# Recognition of a bacterial RNA-binding protein by a helical minibinder

The target is a bacterial RNA-binding protein, or possibly one domain of it. The binder is a 64-residue miniprotein with two helices.

Target sequence: MSSAKPLNQLIHQFLESIGIGGKIEENLAMVYWDSVVGKEISQHTNPFKIAEGILYVKVNDPVWRNELQFFKNEIIEKLNTKMGKHLVKDVKFY

Starting binder: DKEMLKIAKMLKKMVIAERKRLKKELKKNLGDGKKADELRAAIRQLRNNKVFFENVIGILEAEL

Predicted starting complex, target first:
């Protein structure tokens, strides 16, 4: 059985088939999270919800929770670049 | 759209099954550091894909 890559292709095919509203499309932020933030940050973070452009991310370490505030704008920019649209407006760490 | 909801639920089941399969494969490869790291990354990606489908299913169910 294949890796996670074919399932990412299925996600994109699914989105094409349903005719995308921004409410659904912004959820791609979940799919792109690990690639945007890299291995070290991804190990301490779990995106779990996006609503009205606000991405909610659980962080398992108080030091990383504080440090990630400084990377917020860079993360937003990279996520929106991956999606090709300005769908993410903010990221909140918990 | 009932057809899209059905497809989303099917894809979520596929994601869950593949993640479970990869967790079993990880246990077999713990002694191979590179392979184990690759499996951990894939397992984590599938967790994020599962969250994507959970959220989309919720949106679609609210529209029905």
């Amino acid at each position: 059985m294949s890796s996670a890559k074919p399932l990412n292709q299925l996600i994109h095919q699914f989105l094409e088939s349903i005719g995308i509203g921004g409410k659904i499309e912004e959820n791609l932020a979940m799919v792109y999270w690990d690639s945007v933030v890299g291995k070290e940050i991804s190990q301490h973070t779990n995106p779990f919800k996006i609503a009205e452009g606000i991405l909610y991310v659980k962080v398992n370490d108080p030091v990383w929770r504080n440090e990630l505030q400084f990377f917020k704008n860079e993360i937003i920019e990279k996520l929106n670049t991956k999606m090709g649209k300005h769908l993410v407006k903010d990221v909140k760490f918990y | 759209d009932k057809e899209m909801l059905k497809i989303a639920k099917m894809l979520k089941k596929m994601v869950i099954a593949e993640r479970k399969r990869l967790k079993k494969e990880l246990k077999k490869n713990l002694g191979d550091g590179k392979k184990a790291d690759e499996l951990r990354a894939a397992i984590r990606q599938l967790r994020n894909n599962k969250v994507f489908f959970e959220n989309v299913i919720g949106i679609l169910e609210a529209e029905l």

The site is mostly helical. Target residues L7, L10, I11, F14, L15, I24, L28, M30 and V31 form a nonpolar surface, while N8, S17, N27, D34, K39 and S42 offer polar partners. Strand residues, including N46, P47 and F48, extend the site.

All structures and effects on binding described here come from structure prediction, and none from a laboratory experiment. Each round makes substitutions in the parent, the best design up to that point, and is judged against it.

## 1. Positions 37, 48 and 55

D37->L/N48->L/N55->D is predicted to be very harmful. In the parent, these second-helix residues all have polar partners: D37 forms a salt bridge with target K39, N48 hydrogen-bonds to target D34, and N55 to target N27. Leucine can make neither kind of bond, and aspartate replaces a hydrogen-bond donor with a negative charge. Any of these losses could matter, but the variant cannot be placed reliably on the target. The starting design remains the parent.

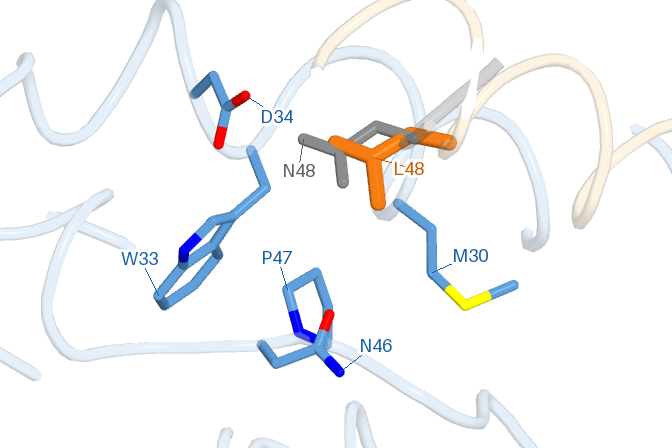
N48->L is shown with the old side chain in gray, the new one in orange, and target M30, W33, D34, N46 and P47 in blue. Dashes in these pictures mark polar contacts in a single prediction; the text goes by what most predictions agree on, which may be fewer bonds.

## 2. Position 4

With M4->K, predicted binding is stronger. Near the start of the first helix, the methionine rests against target S17 and I18. Lysine keeps the I18 contact and adds a hydrogen bond to that residue's backbone, although binder E18 loses touch with target L7. A hydrocarbon stem with a polar tip plausibly suits this partly polar spot. The variant becomes the parent.

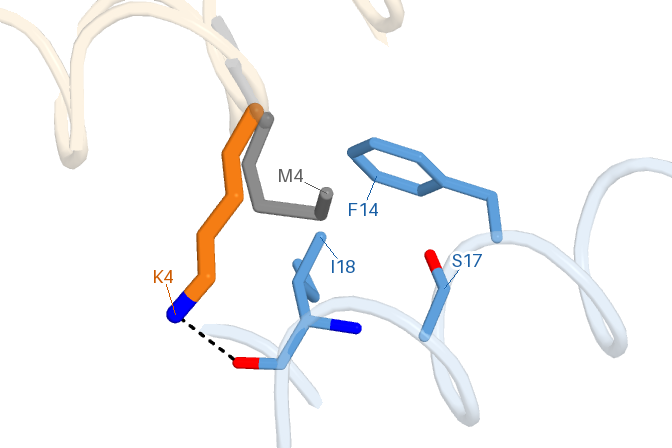
M4->K is shown beside target F14, S17 and I18.

## 3. Position 7

I7->E is predicted to be harmless, without being helpful. Both side chains lie against target F14, which suggests that glutamate's methylene groups can stand in for isoleucine on this part of the first helix. Binder K4 loses its bond to the backbone of target I18 at no evident net cost. The parent is kept.

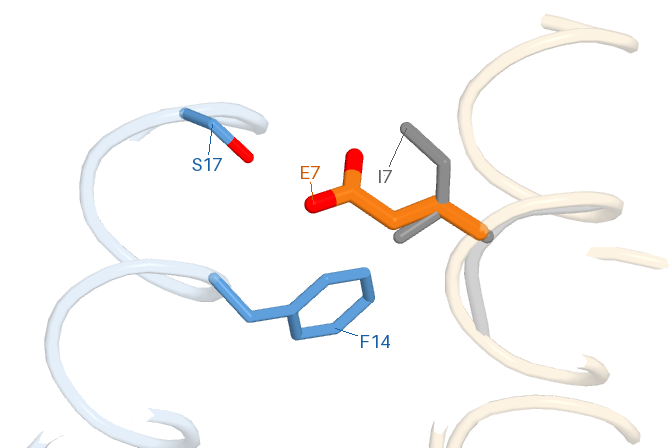
I7->E is shown with target F14 and S17.

## 4. Positions 21, 44, 46 and 52

Predicted binding is much weaker after R21->N/R44->L/L46->A/F52->L. Binder R21 has no consistent partner, but R44 forms a salt bridge with target D34 and hydrogen-bonds to target N46 and the backbone of S42 and T45. Binder L46 touches target L7, and F52 sits among target I11, L15, N27, L28 and V31.

Removing the arginine's polar network while shrinking nonpolar side chains is a likely cause, though the effects cannot be separated. No dependable complex emerges, and the variant is dropped.

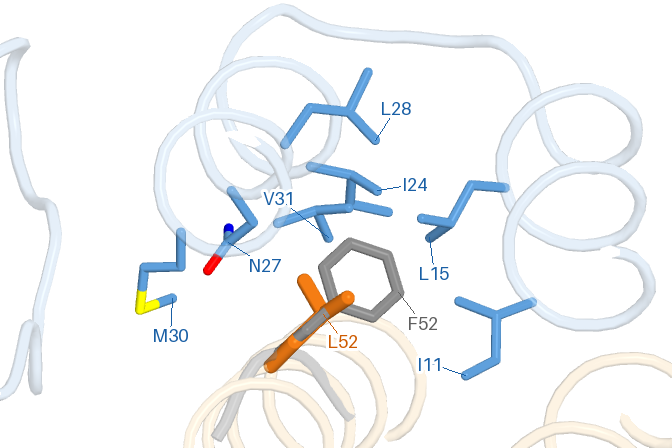
F52->L is shown among target I11, L15, N27, L28 and V31.

## 5. Position 25

E25->I leaves predicted binding essentially unchanged. Neither side chain at this first-helix position keeps in contact with the target, which probably explains why losing the charge matters so little. The substitution is not retained.

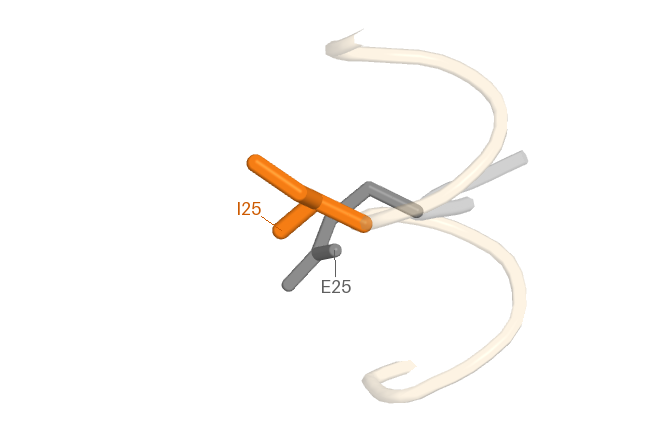
E25->I is shown with no target residue near enough to draw.

## 6. Position 49

N49->Y is predicted to be harmless. On the second helix, the asparagine touches target I11, and the larger tyrosine reaches target V31 as well. Binder E18 now meets target L7, binder N55 meets target M30, and K4 moves its backbone hydrogen bond from target I18 to S17. The wider contact brings no clear predicted gain, so the parent stays.

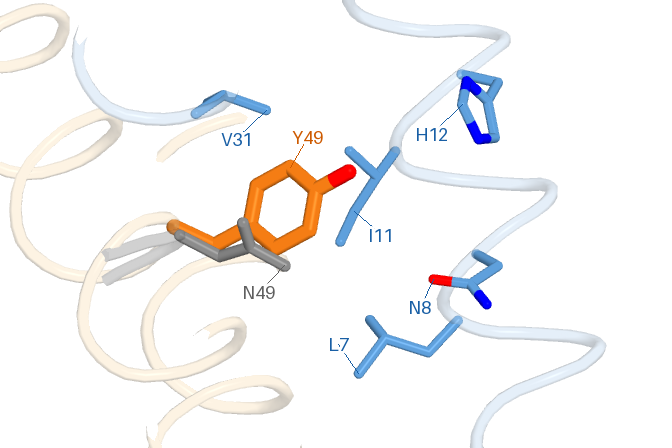
N49->Y is shown with target L7, N8, I11, H12 and V31.

## 7. Positions 8, 44 and 52

A8->G/R44->F/F52->V makes predicted binding far weaker. Binder A8 lies against target F14; glycine removes its methyl group and tends to destabilize helices. Phenylalanine cannot reproduce the polar bonds of R44, and valine is probably too short to fill the space F52 occupies. These explanations rest on the parent's structure, since the variant's position is uncertain. Nothing is carried forward.

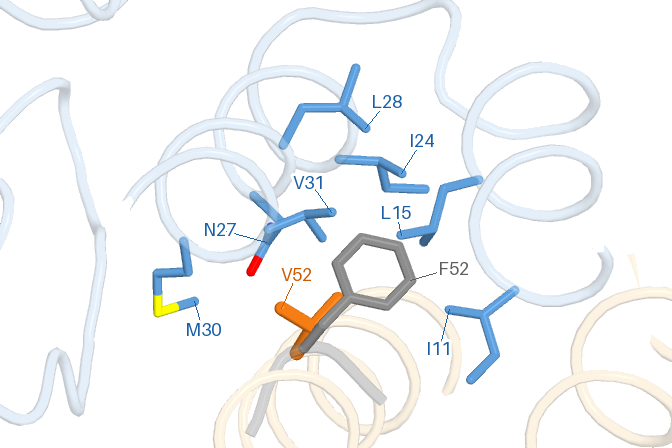
F52->V is shown among target I11, L15, N27, L28 and V31.

## 8. Position 52

F52->M is predicted to be harmful. Methionine retains contact with target L15, N27 and V31 and picks up M30, but gives up I11 and L28. Nearby, binder V56 exchanges target F14 for N27. Because this substitution comes alone, it suggests that nonpolar character is insufficient here, and that a broad, rigid ring fits better than a flexible chain. The parent keeps F52.

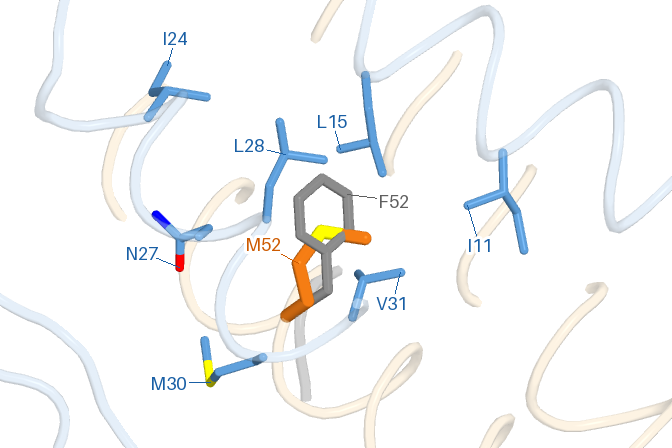
F52->M is shown with target I11, L15, N27, L28, M30 and V31.

## 9. Positions 46, 47 and 55

L46->I/R47->P/N55->D is predicted to be severely harmful. In the parent, L46 touches target L7, R47 lies along target N46 and bonds to the backbone of P47, and N55 bonds to target N27. Proline removes the arginine's reach and may distort the second helix. N55->D also appears in round 1, but its own effect is not isolated in either. The variant has no trustworthy binding arrangement and is discarded.

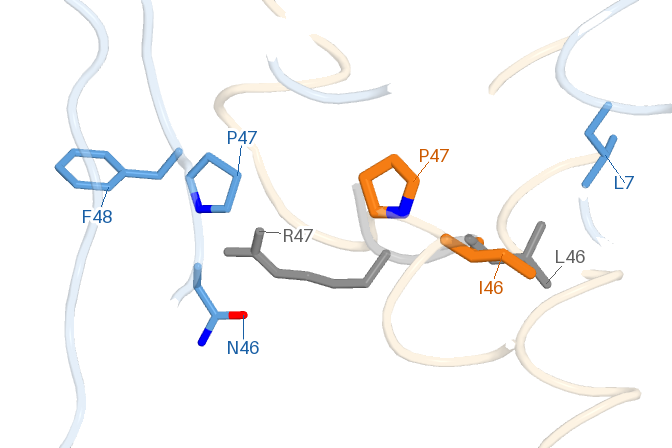
R47->P and L46->I are shown with the variant overlaid on the parent's pose, near target L7, N46, P47 and F48.

## 10. Position 45

With Q45->K, predicted binding is weaker. The second-helix glutamine touches target A4 and hydrogen-bonds to the backbone of target V31, whereas lysine only grazes target N8 and D34. Binder K4 also loses its hold on target I18, and binder N49 on target I11. The amide's backbone bond appears more useful than a positive charge loosely placed near target D34. Q45 stays.

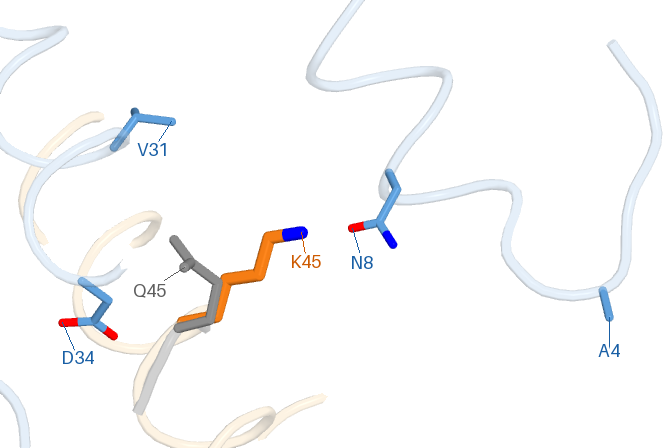
Q45->K is shown with target A4, N8, V31 and D34.

## 11. Positions 4, 7 and 46

Taken together, K4->R/I7->V/L46->Y is predicted to be harmless. Arginine merely brushes the target where lysine bonds to I18, and valine preserves the contact with target F14. Tyrosine still touches target L7 and adds hydrogen bonds to target N8 and the backbone of A4. Gains at position 46 may offset losses at position 4, or all the effects may be small. The parent is unchanged.

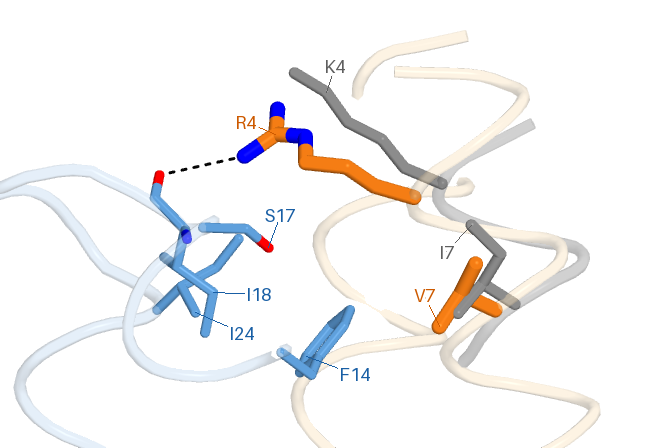
K4->R and I7->V are shown beside target F14, S17, I18 and I24.

## 12. Positions 47, 52 and 60

Predicted binding falls sharply with R47->I/F52->L/L60->P. Isoleucine cannot make the arginine's bond to the backbone of target P47, and leucine lacks the ring of F52. Binder L60 only skims target F14 and I24, but proline there could disrupt the end of the second helix. With no reliable complex to inspect, the cause remains unresolved. The variant is set aside.

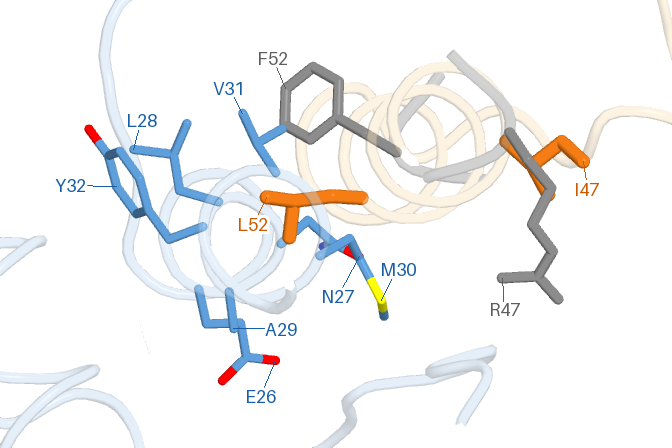
F52->L and R47->I are shown with the variant superimposed on the parent's pose, alongside target residues E26 through Y32.

## 13. Positions 11, 15, 18 and 48

L11->Y/V15->I/E18->Y/N48->K is predicted to be very harmful. On the parent's first helix, L11 meets target L10 and F14, V15 meets target L7, and E18 has no lasting contact. Larger side chains may crowd this face. On the second helix, lysine could attract target D34, yet may be too long to replace the asparagine's hydrogen bond to it. The variant's placement is too doubtful to test either idea, and the parent stands.

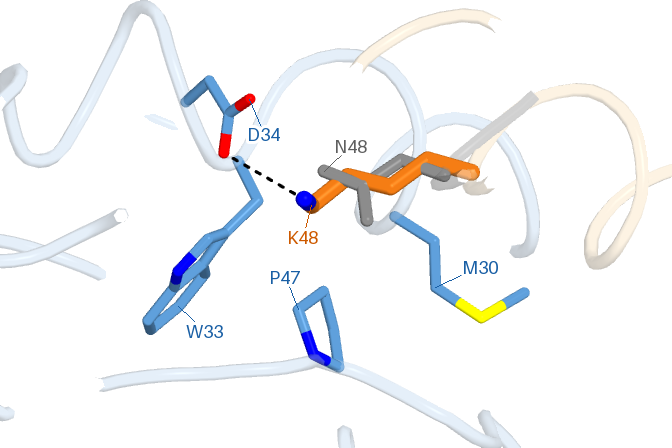
N48->K is shown with target M30, W33, D34 and P47.

## 14. Positions 4, 47, 52 and 60

After K4->M/R47->L/F52->L/L60->N, predicted binding is much weaker. The set reverses round 2, removes the group that bonds to the backbone of target P47, shrinks F52 and makes the marginal position 60 polar. No convincing complex results. Every variant containing F52->L fares badly, in keeping with round 8, but each has other substitutions that could be responsible. None of these changes is kept.

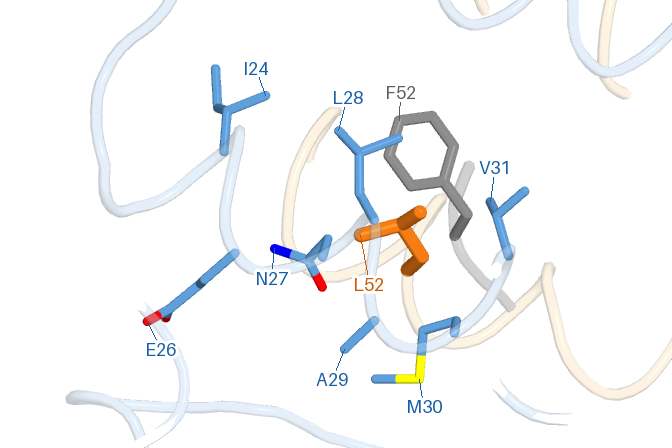
F52->L is shown with the variant overlaid on the parent's pose, near target I24, N27, L28, M30 and V31.

## 15. Positions 7, 40 and 49

I7->E/R40->E/N49->Y is predicted to be helpful. Binder E7 keeps the contact with target F14, Y49 adds target V31 to I11, and position 40 has no steady partner before or after. Binder E18 regains target L7, and K4 shifts its backbone bond from target I18 to S17. Binder R44 gains contact with target Q43 but loses its salt bridge to D34 and its bond to the S42 backbone.

I7->E and N49->Y are each neutral alone, so the gain may come from R40->E or from the combination. The contacts do not settle which. All three substitutions enter the parent.

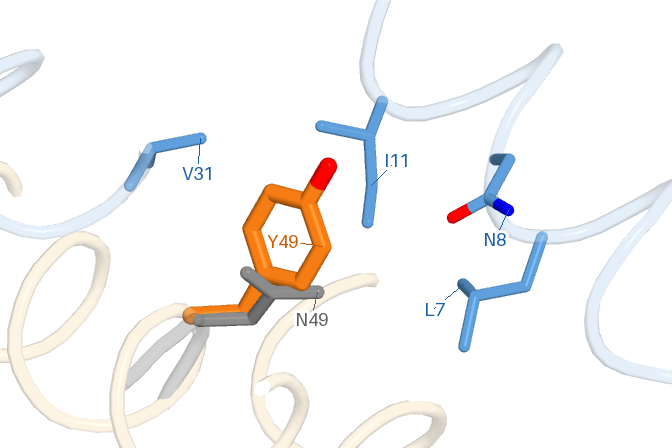
N49->Y is shown beside target L7, N8, I11 and V31.

## 16. Position 58

G58->V makes no appreciable difference to predicted binding. Neither glycine nor valine consistently reaches the target from this position late in the second helix, so the added bulk probably has nothing to engage. The parent keeps glycine.

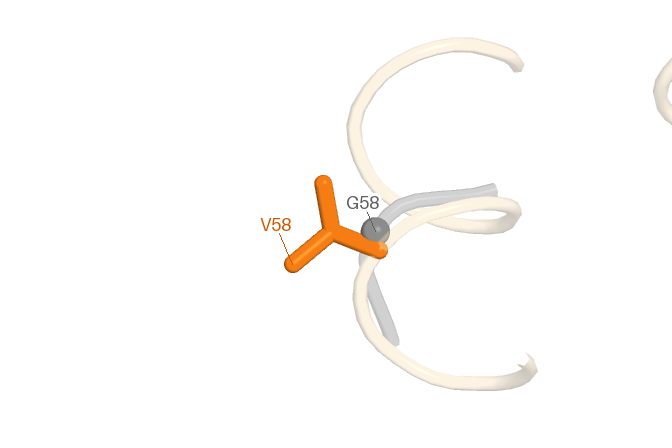
G58->V is shown with no target residue within drawing range.

## 17. Positions 1, 18, 28 and 56

Predicted binding is stronger with D1->S/E18->Q/K28->E/V56->I. Binder positions 1 and 28 lack stable target contacts in both designs. In the parent, E18 touches target A4 and L7 and hydrogen-bonds to S3 and the A4 backbone; glutamine keeps only the L7 contact. Isoleucine at 56 preserves valine's contacts with target F14 and I24 and extends to N27. Elsewhere, binder N55 gains target M30, and K4 bonds to the side chain of target S17 instead of its backbone.

Fuller packing at position 56 is a plausible contributor, but no substitution here is tested alone. The whole set is carried forward.

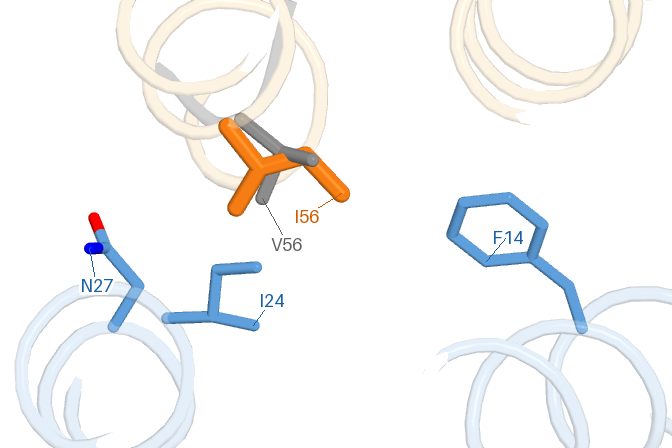
V56->I is shown with target F14, I24 and N27.

## The resulting design

The best design is that of round 17: SKEKLKEAKMLKKMVIAQRKRLKKELKENLGDGKKADELEAAIRQLRNYKVFFENIIGILEAEL

It carries D1->S/M4->K/I7->E/E18->Q/K28->E/R40->E/N49->Y/V56->I. Its predicted binding is far stronger than that of the starting binder, and its interface is modelled with confidence.

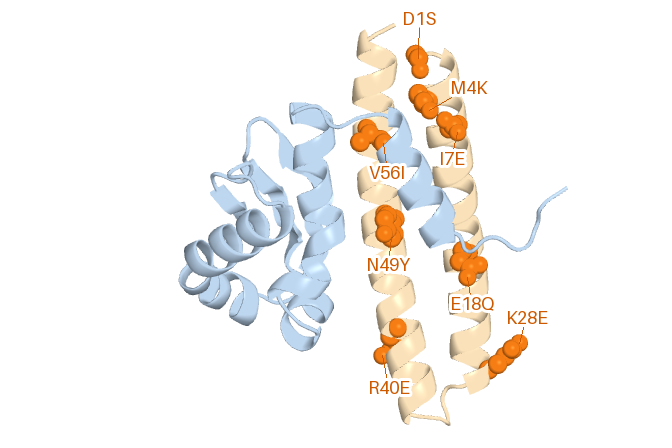
The final complex is shown with the target in pale blue, the binder in pale orange, and side chains that differ from the start as orange spheres.

## What the target wants from a binder

The predictions favor a continuous nonpolar face. Binder F52, set among target L15, N27, L28 and V31, does better than methionine. Around it, binder V51, F53, I56 and I59 extend the packing, while A8, L11, M14 and V15 cover target L7, L10 and F14. Position 49 accepts tyrosine, and position 7 accepts either isoleucine or glutamate.

They also favor well-placed polar groups around that face. Single substitutions support lysine over methionine at position 4, near target S17 and I18, and glutamine over lysine at 45, for the backbone of target V31. Binder D37, R44, R47, N48 and N55 pair with target K39, S42, N46, D34 and N27, respectively, though the evidence for keeping them comes only from combined substitutions. Positions 25 and 58 tolerate the nonpolar replacements tried.

The predictions argue against giving up the ring at 52 or the amide at 45. With less certainty about individual causes, they also disfavor making the polar contacts nonpolar, crowding the first helix's binding face, and putting proline in the second helix.